Biochemist: The target's only tryptophan sits in the binding site. The protein is an IS4 family transposase from Halobacteria, possibly just one domain of it, and the design is a 77-residue minibinder.

The target reads: MAEVDLLDFIRNCKRLAKQALGTDAGKPIFGGLARGKHLVIHGYRLEDDHSYRETENRLRCFSELREILELDLSDVPDFSTIYKSFDRFNMTIWRALLRV

The starting binder reads: MDLIALFARLARRARRRGNPRAYEAASYTLFLLVAARNALRRGSGLDPDFIEDLLDRARRAFRRIRRELDREDRDDD

Here is the predicted structure of the unmutated complex.
Amino acid sequence: MAEVDLLDFIRNCKRLAKQALGTDAGKPIFGGLARGKHLVIHGYRLEDDHSYRETENRLRCFSELREILELDLSDVPDFSTIYKSFDRFNMTIWRALLRV
Amino acid sequence: MDLIALFARLARRARRRGNPRAYEAASYTLFLLVAARNALRRGSGLDPDFIEDLLDRARRAFRRIRRELDREDRDDD
């Protein structure tokens, strides 16, 4: 019940992130395109107060979460990648916010 | 009170306090609020139910993070 409500919120965050960060994932004009999926991963982590390790575990175990992220199991980042991406995402976010 | 301004101050407070979890939560919420505002300004039709959900979650997050930082300040006294 609560997990389903969280996944619905995360689906909408994905849409919002796509609109806010522009086009194609993987292009680093705003690291957000390459990190659009990381933005959504961090949203999931923070809304449900998971550790980085627990977030990795949930990404591997819950196919519904991967489906929302359009993420193959083989592409699931390990916890250290998730941790490092927040710092890069945070810098990119602030630069993007200041332009508007 | 403007939630964006409140979360900006909350994030700076969390950073000065040295609470990385609070800083991450406040910074992330701030990003969502600004992204939603910018999308609305551009006329990018956001789902009103999502906007309300975001605002509800943001209000709850603000109270939770502020209470945590308030407790940490009292514990250091």

How do they meet?

Structural biologist: The binder's second helix runs across the target's Trp94, Leu39 and Leu46, while its third covers the target's Phe9. Every structure and outcome here comes from prediction, with no affinity measured. Each trial makes swaps in the baseline, the best binder so far.

Biochemist: Rank L46V with R57F against the baseline.

Structural biologist: The baseline is predicted to bind far more strongly. Its loop residue Leu46 rests on the target's Leu16, and its Arg57, in the third helix, lies on the target's Phe9 and pairs with Glu47. Phenylalanine cannot make that salt bridge, and valine has less reach. The variant has no reliable pose, so either could be responsible.

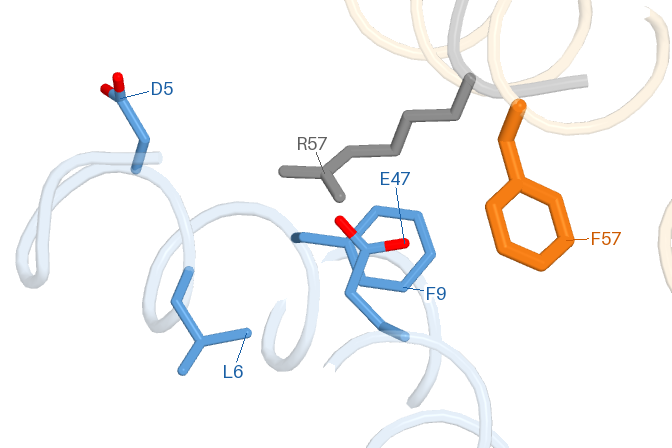
R57F near the target's Phe9 and Glu47, with the old side chain gray, the new one orange and target residues blue. In every panel, a dashed line is a polar contact in that particular model; the text goes by what most predictions agree on, which may be fewer bonds.

Biochemist: Do L30G and L46Q make a poorer binder?

Structural biologist: No, an equivalent one by prediction, so the baseline stays. Glycine gives up Leu30's contact with the target's Trp94, but the binder's Ala11, Arg12 and Tyr23 now meet that ring. Gln46 trades packing on the target's Leu16 for hydrogen bonds to Arg15 and Gln19. Gains and losses may cancel.

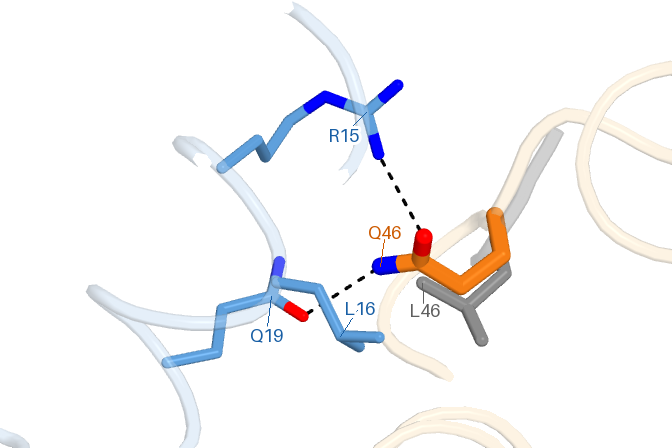
L46Q beside the target's Arg15, Leu16 and Gln19.

Biochemist: What's the verdict on A39S with R57F?

Structural biologist: Unfavourable, with weaker predicted binding and no dependable pose. The binder's Ala39, in the second helix, only grazes the target's Leu16 and Gln19, so I suspect the loss of Arg57's salt bridge more.

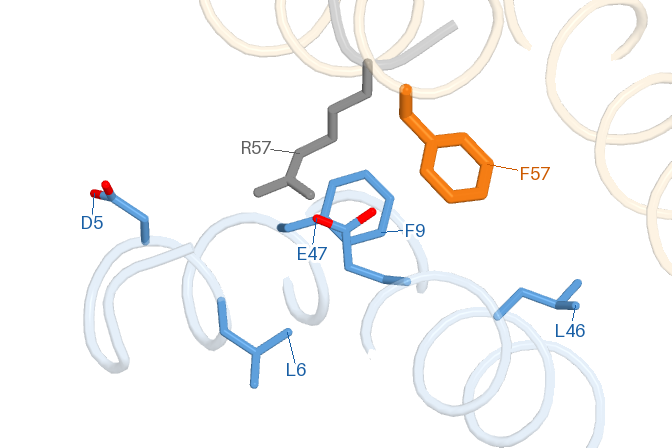
R57F with the target's Phe9 and Glu47.

Biochemist: How do A36L and R57L rank?

Structural biologist: Far below the baseline in predicted binding. The binder's Ala36 just brushes the target's Leu16, and leucine adds bulk there. Leucine at 57 could cover the target's Phe9 but offers Glu47 no charge. Without a trustworthy pose, I can't separate the effects.

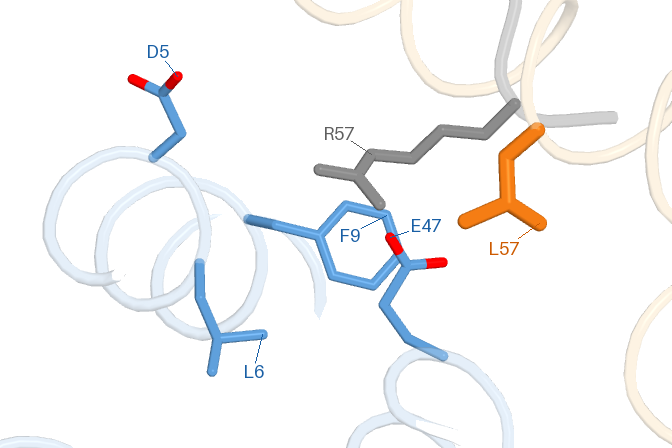
R57L near the target's Phe9 and Glu47.

Biochemist: Is the Y28H, N38W variant a poorer binder?

Structural biologist: Yes, it is predicted to be poorer, and its placement is uncertain. In the second helix, Tyr28 lies against the target's Leu39, Gly43 and Leu46, and Asn38 against Val100. Histidine may be too polar for that greasy patch, or tryptophan too large for its spot.

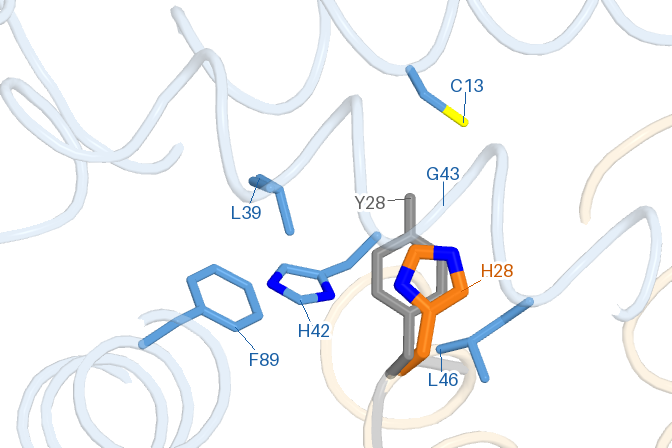
Y28H, laid onto the earlier pose, near the target's Leu39, Gly43 and Leu46.

Biochemist: And the verdict on P20R with A39E?

Structural biologist: Favourable: predicted binding improves, and both join the baseline. Pro20, early in the second helix, has no steady contact, whereas arginine lies on the target's Tyr83 and forms a salt bridge with Asp87. Glu39 reaches far enough to pack on the target's Gln19. Either may help, although the binder's Asn38 leaves Val100.

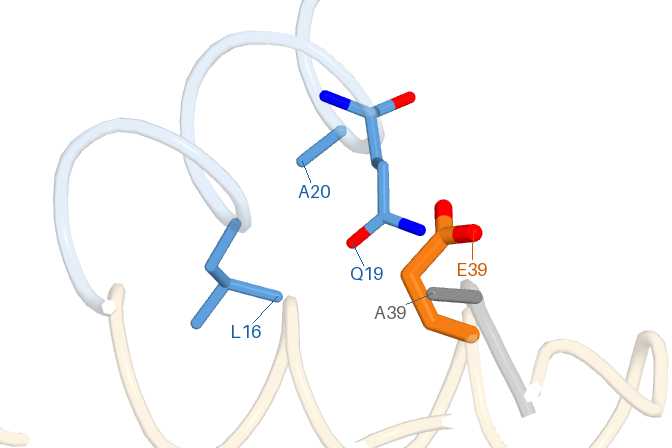
A39E beside the target's Leu16, Gln19 and Ala20.

Biochemist: Where do A35M and A61K rank?

Structural biologist: The variant appears stronger in the prediction and becomes the baseline. The binder's Ala35 packs only against the target's Leu16, while flexible methionine also reaches Ala20 and Leu39, plausibly filling a hydrophobic hollow. In the third helix, Lys61 turns an idle position into another salt bridge with the target's Glu47.

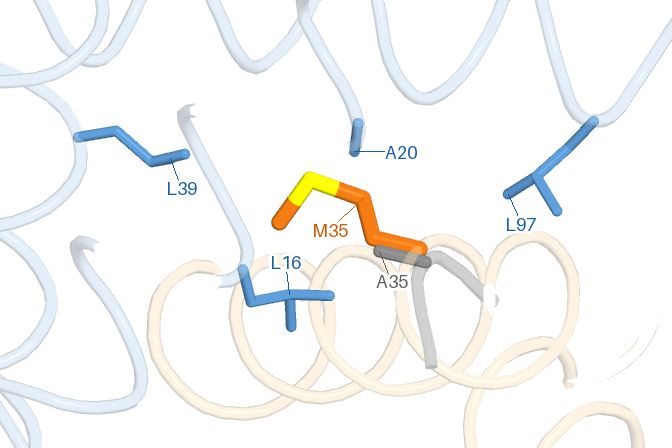
A35M among the target's Leu16, Ala20, Leu39 and Leu97.

Biochemist: Do E24A and L46Q give a poorer binder?

Structural biologist: Yes, far poorer as modelled, with no convincing pose. Glu24, in the second helix, pairs with the target's Arg45, hydrogen bonds to Tyr52 and rests on Phe86. Alanine can make neither polar link. L46Q was tolerated in an earlier pairing, so suspicion falls on E24A.

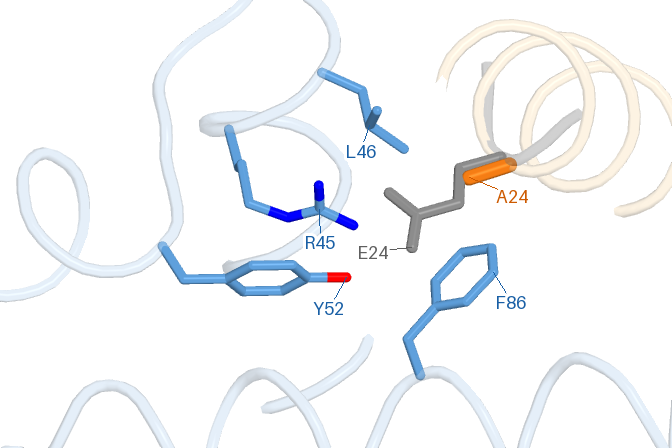
E24A, laid onto the earlier pose, with the target's Arg45, Tyr52 and Phe86.

Biochemist: What's the verdict on E24Q with A36L?

Structural biologist: Very unfavourable, with much weaker predicted binding. Gln24 still hydrogen bonds to the target's Arg45 and Tyr52, but the salt bridge is gone. Leu36, like alanine, scarcely meets the target's Leu16. The missing charge is the likelier cause, though A36L also featured in an earlier loss.

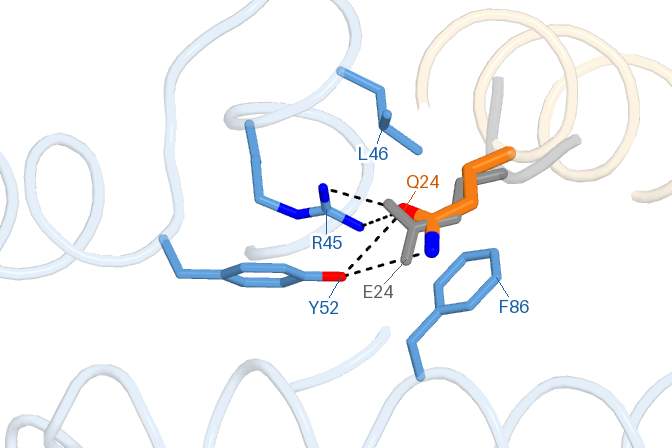
E24Q facing the target's Arg45 and Tyr52.

Biochemist: Rank R15F with Y28K against the baseline.

Structural biologist: The baseline is expected to bind far more strongly, and the variant finds no reliable pose. Arg15, in the first helix, has no steady target contact. Tyr28 packs around the target's Leu39 and Leu46 and now hydrogen bonds to the backbone of Leu39 and Gly43. Burying lysine's charge there is probably costly.

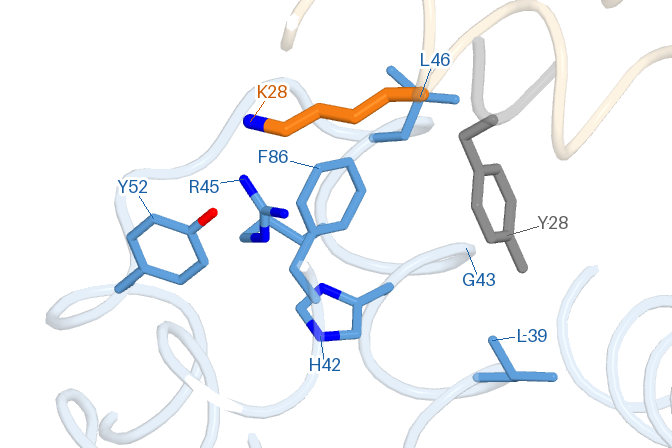
Y28K near the target's Leu39, Gly43 and Leu46.

Biochemist: Is E24D with F50Y a poorer binder?

Structural biologist: Yes, much poorer by prediction, and it can't be placed with confidence. Aspartate keeps the charge but may fall short of the target's Arg45 and Tyr52. Phe50, in the third helix, nestles among the target's Phe9, Asn12, Cys13 and Leu16, where a hydroxyl might not fit.

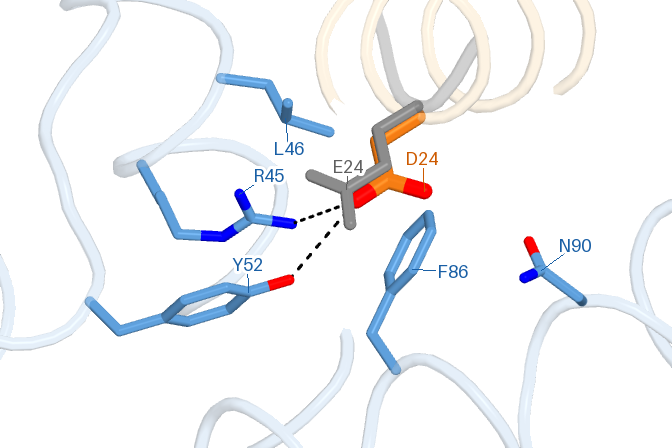
E24D with the target's Arg45, Tyr52 and Phe86.

Biochemist: Your verdict on Y28F with F31Y?

Structural biologist: Neutral: predicted binding is about the same, and neither is kept. Phe28 loses the backbone hydrogen bonds but retains the packing and adds the target's Phe86, so the hydroxyl looks dispensable. A helical turn along, Tyr31 keeps Phe31's contacts with the target's Leu39 and Ile93 and adds Phe89.

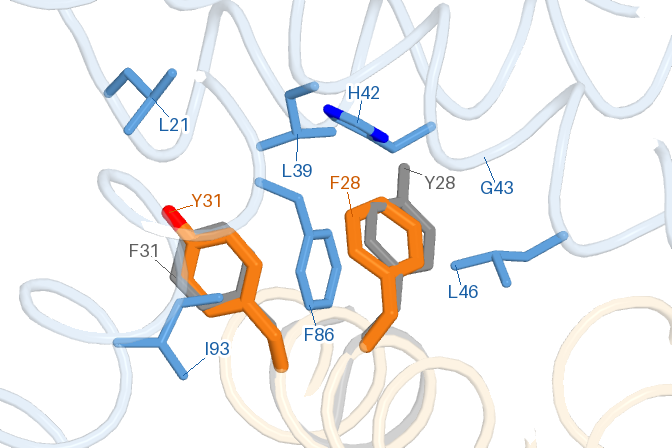
Y28F and F31Y with the target's Leu39, Leu46, Phe86 and Ile93.

Biochemist: How do F50H and R57E rank?

Structural biologist: The baseline is predicted to be far stronger, and the variant's pose is unresolved. Histidine brings polarity to Phe50's largely nonpolar seat by the target's Phe9 and Leu16. Glutamate at 57 would face the target's Glu47, likely turning attraction into repulsion.

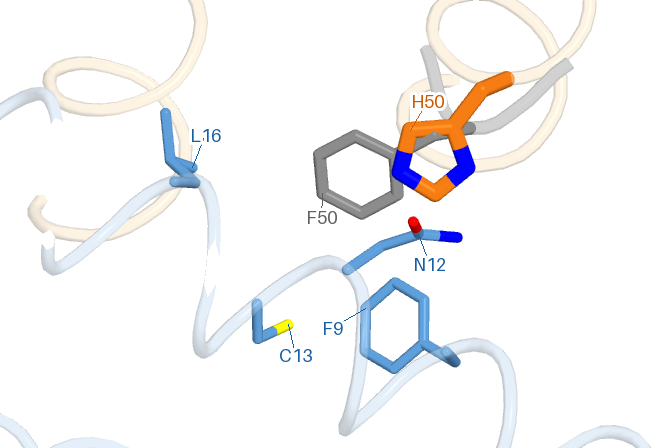
F50H, laid onto the earlier pose, among the target's Phe9, Asn12, Cys13 and Leu16.

Biochemist: Do E24Q and F31K make a poorer binder?

Structural biologist: Yes, far poorer in the model, with no firm pose. Glutamine again removes the charge facing the target's Arg45, while lysine puts one where Phe31 meets the target's oily Leu39 and Ile93. Both could hurt.

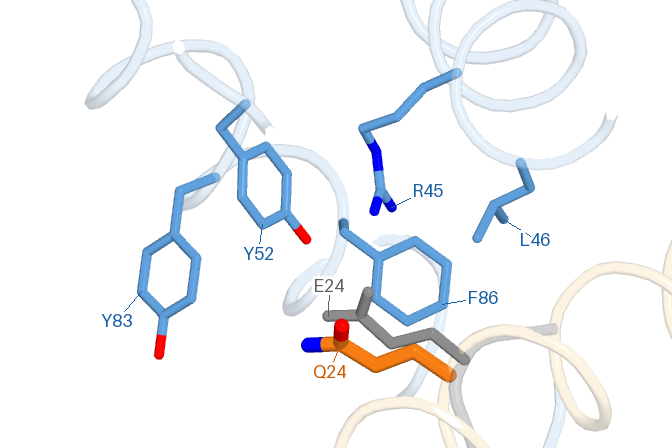
E24Q, laid onto the earlier pose, near the target's Arg45 and Tyr52.

Biochemist: What's the verdict on Y28V with F31I?

Structural biologist: Favourable: predicted binding improves, giving a new baseline. Val28 gives up tyrosine's hydrogen bonds and packs on the target's Leu46 and Phe86. Ile31 leaves the target's Leu39, keeps Ile93 and gains Phe89 and Trp94. The binder's Ser27, Leu32 and Val34 also gain contacts, so smaller hydrophobic side chains may let the helix settle more snugly.

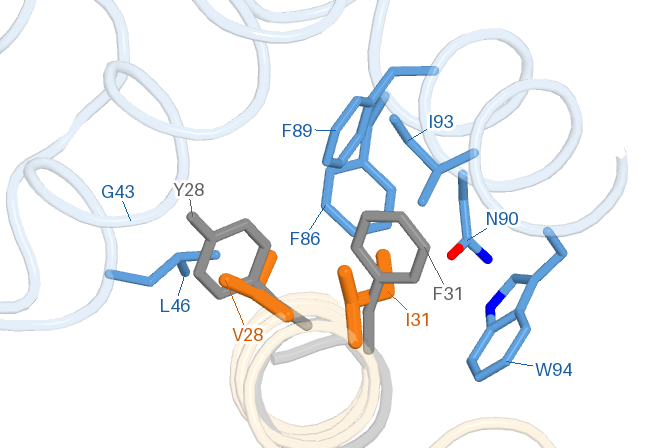
Y28V and F31I with the target's Leu46, Phe86, Phe89, Ile93 and Trp94.

Biochemist: Rank A25T with S44R against that baseline.

Structural biologist: The variant is predicted to be stronger, and both swaps stay. Thr25, in the second helix, only skims the target's Leu46, as alanine does. In the loop, Ser44 hardly reaches the target's Gln19, but arginine packs against it and hydrogen bonds to its backbone. That may explain the gain, though contacts shift elsewhere too.

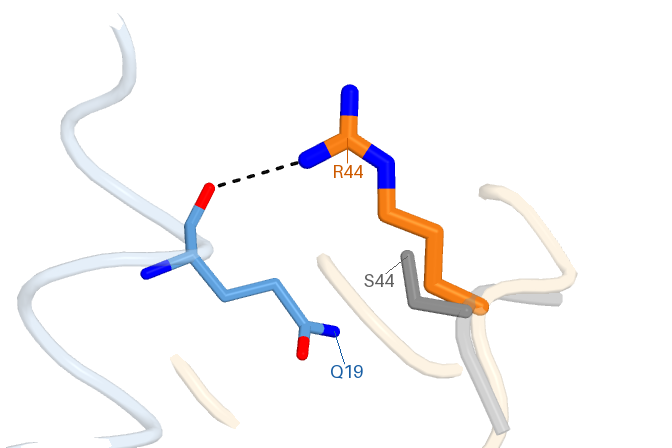
S44R beside the target's Gln19.

Biochemist: Which design is best overall?

Structural biologist: That one, carrying P20R, A25T, Y28V, F31I, A35M, A39E, S44R and A61K. It has a confident modelled interface and is predicted to bind far better than the start.

Its sequence is: MDLIALFARLARRARRRGNRRAYETASVTLILLVMARNELRRGRGLDPDFIEDLLDRARRKFRRIRRELDREDRDDD

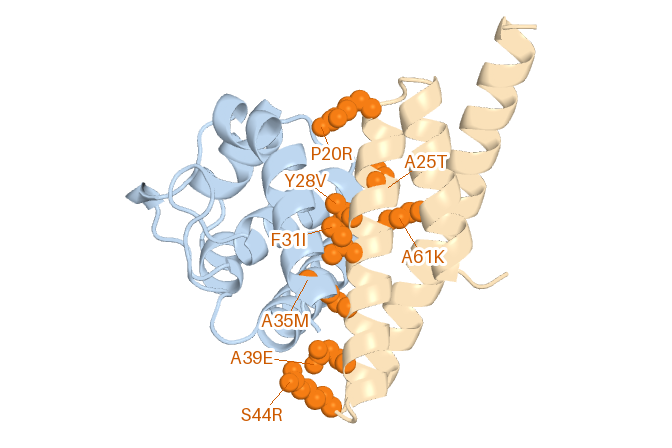
The final complex, with the target pale blue, the binder pale orange and side chains that differ from the start as orange spheres.

Biochemist: So what does this target want?

Structural biologist: The predictions favor a hydrophobic core on the binder: compact Val28 against the target's Leu46 and Phe86, Ile31 against Ile93 and Trp94, long Met35 between Leu16 and Leu39, and Phe50 beside Phe9. Around it they favor matched charges: Glu24 for the target's Arg45, Arg20 for Asp87, and Arg57 and Lys61 for Glu47. Long polar side chains at 39 and 44 suit the target's Gln19.

They disfavor changing the binder's Glu24, Phe50 or Arg57, putting lysine at 28 or 31, or histidine at 28. Since swaps always come in pairs here, each single-position preference remains an inference.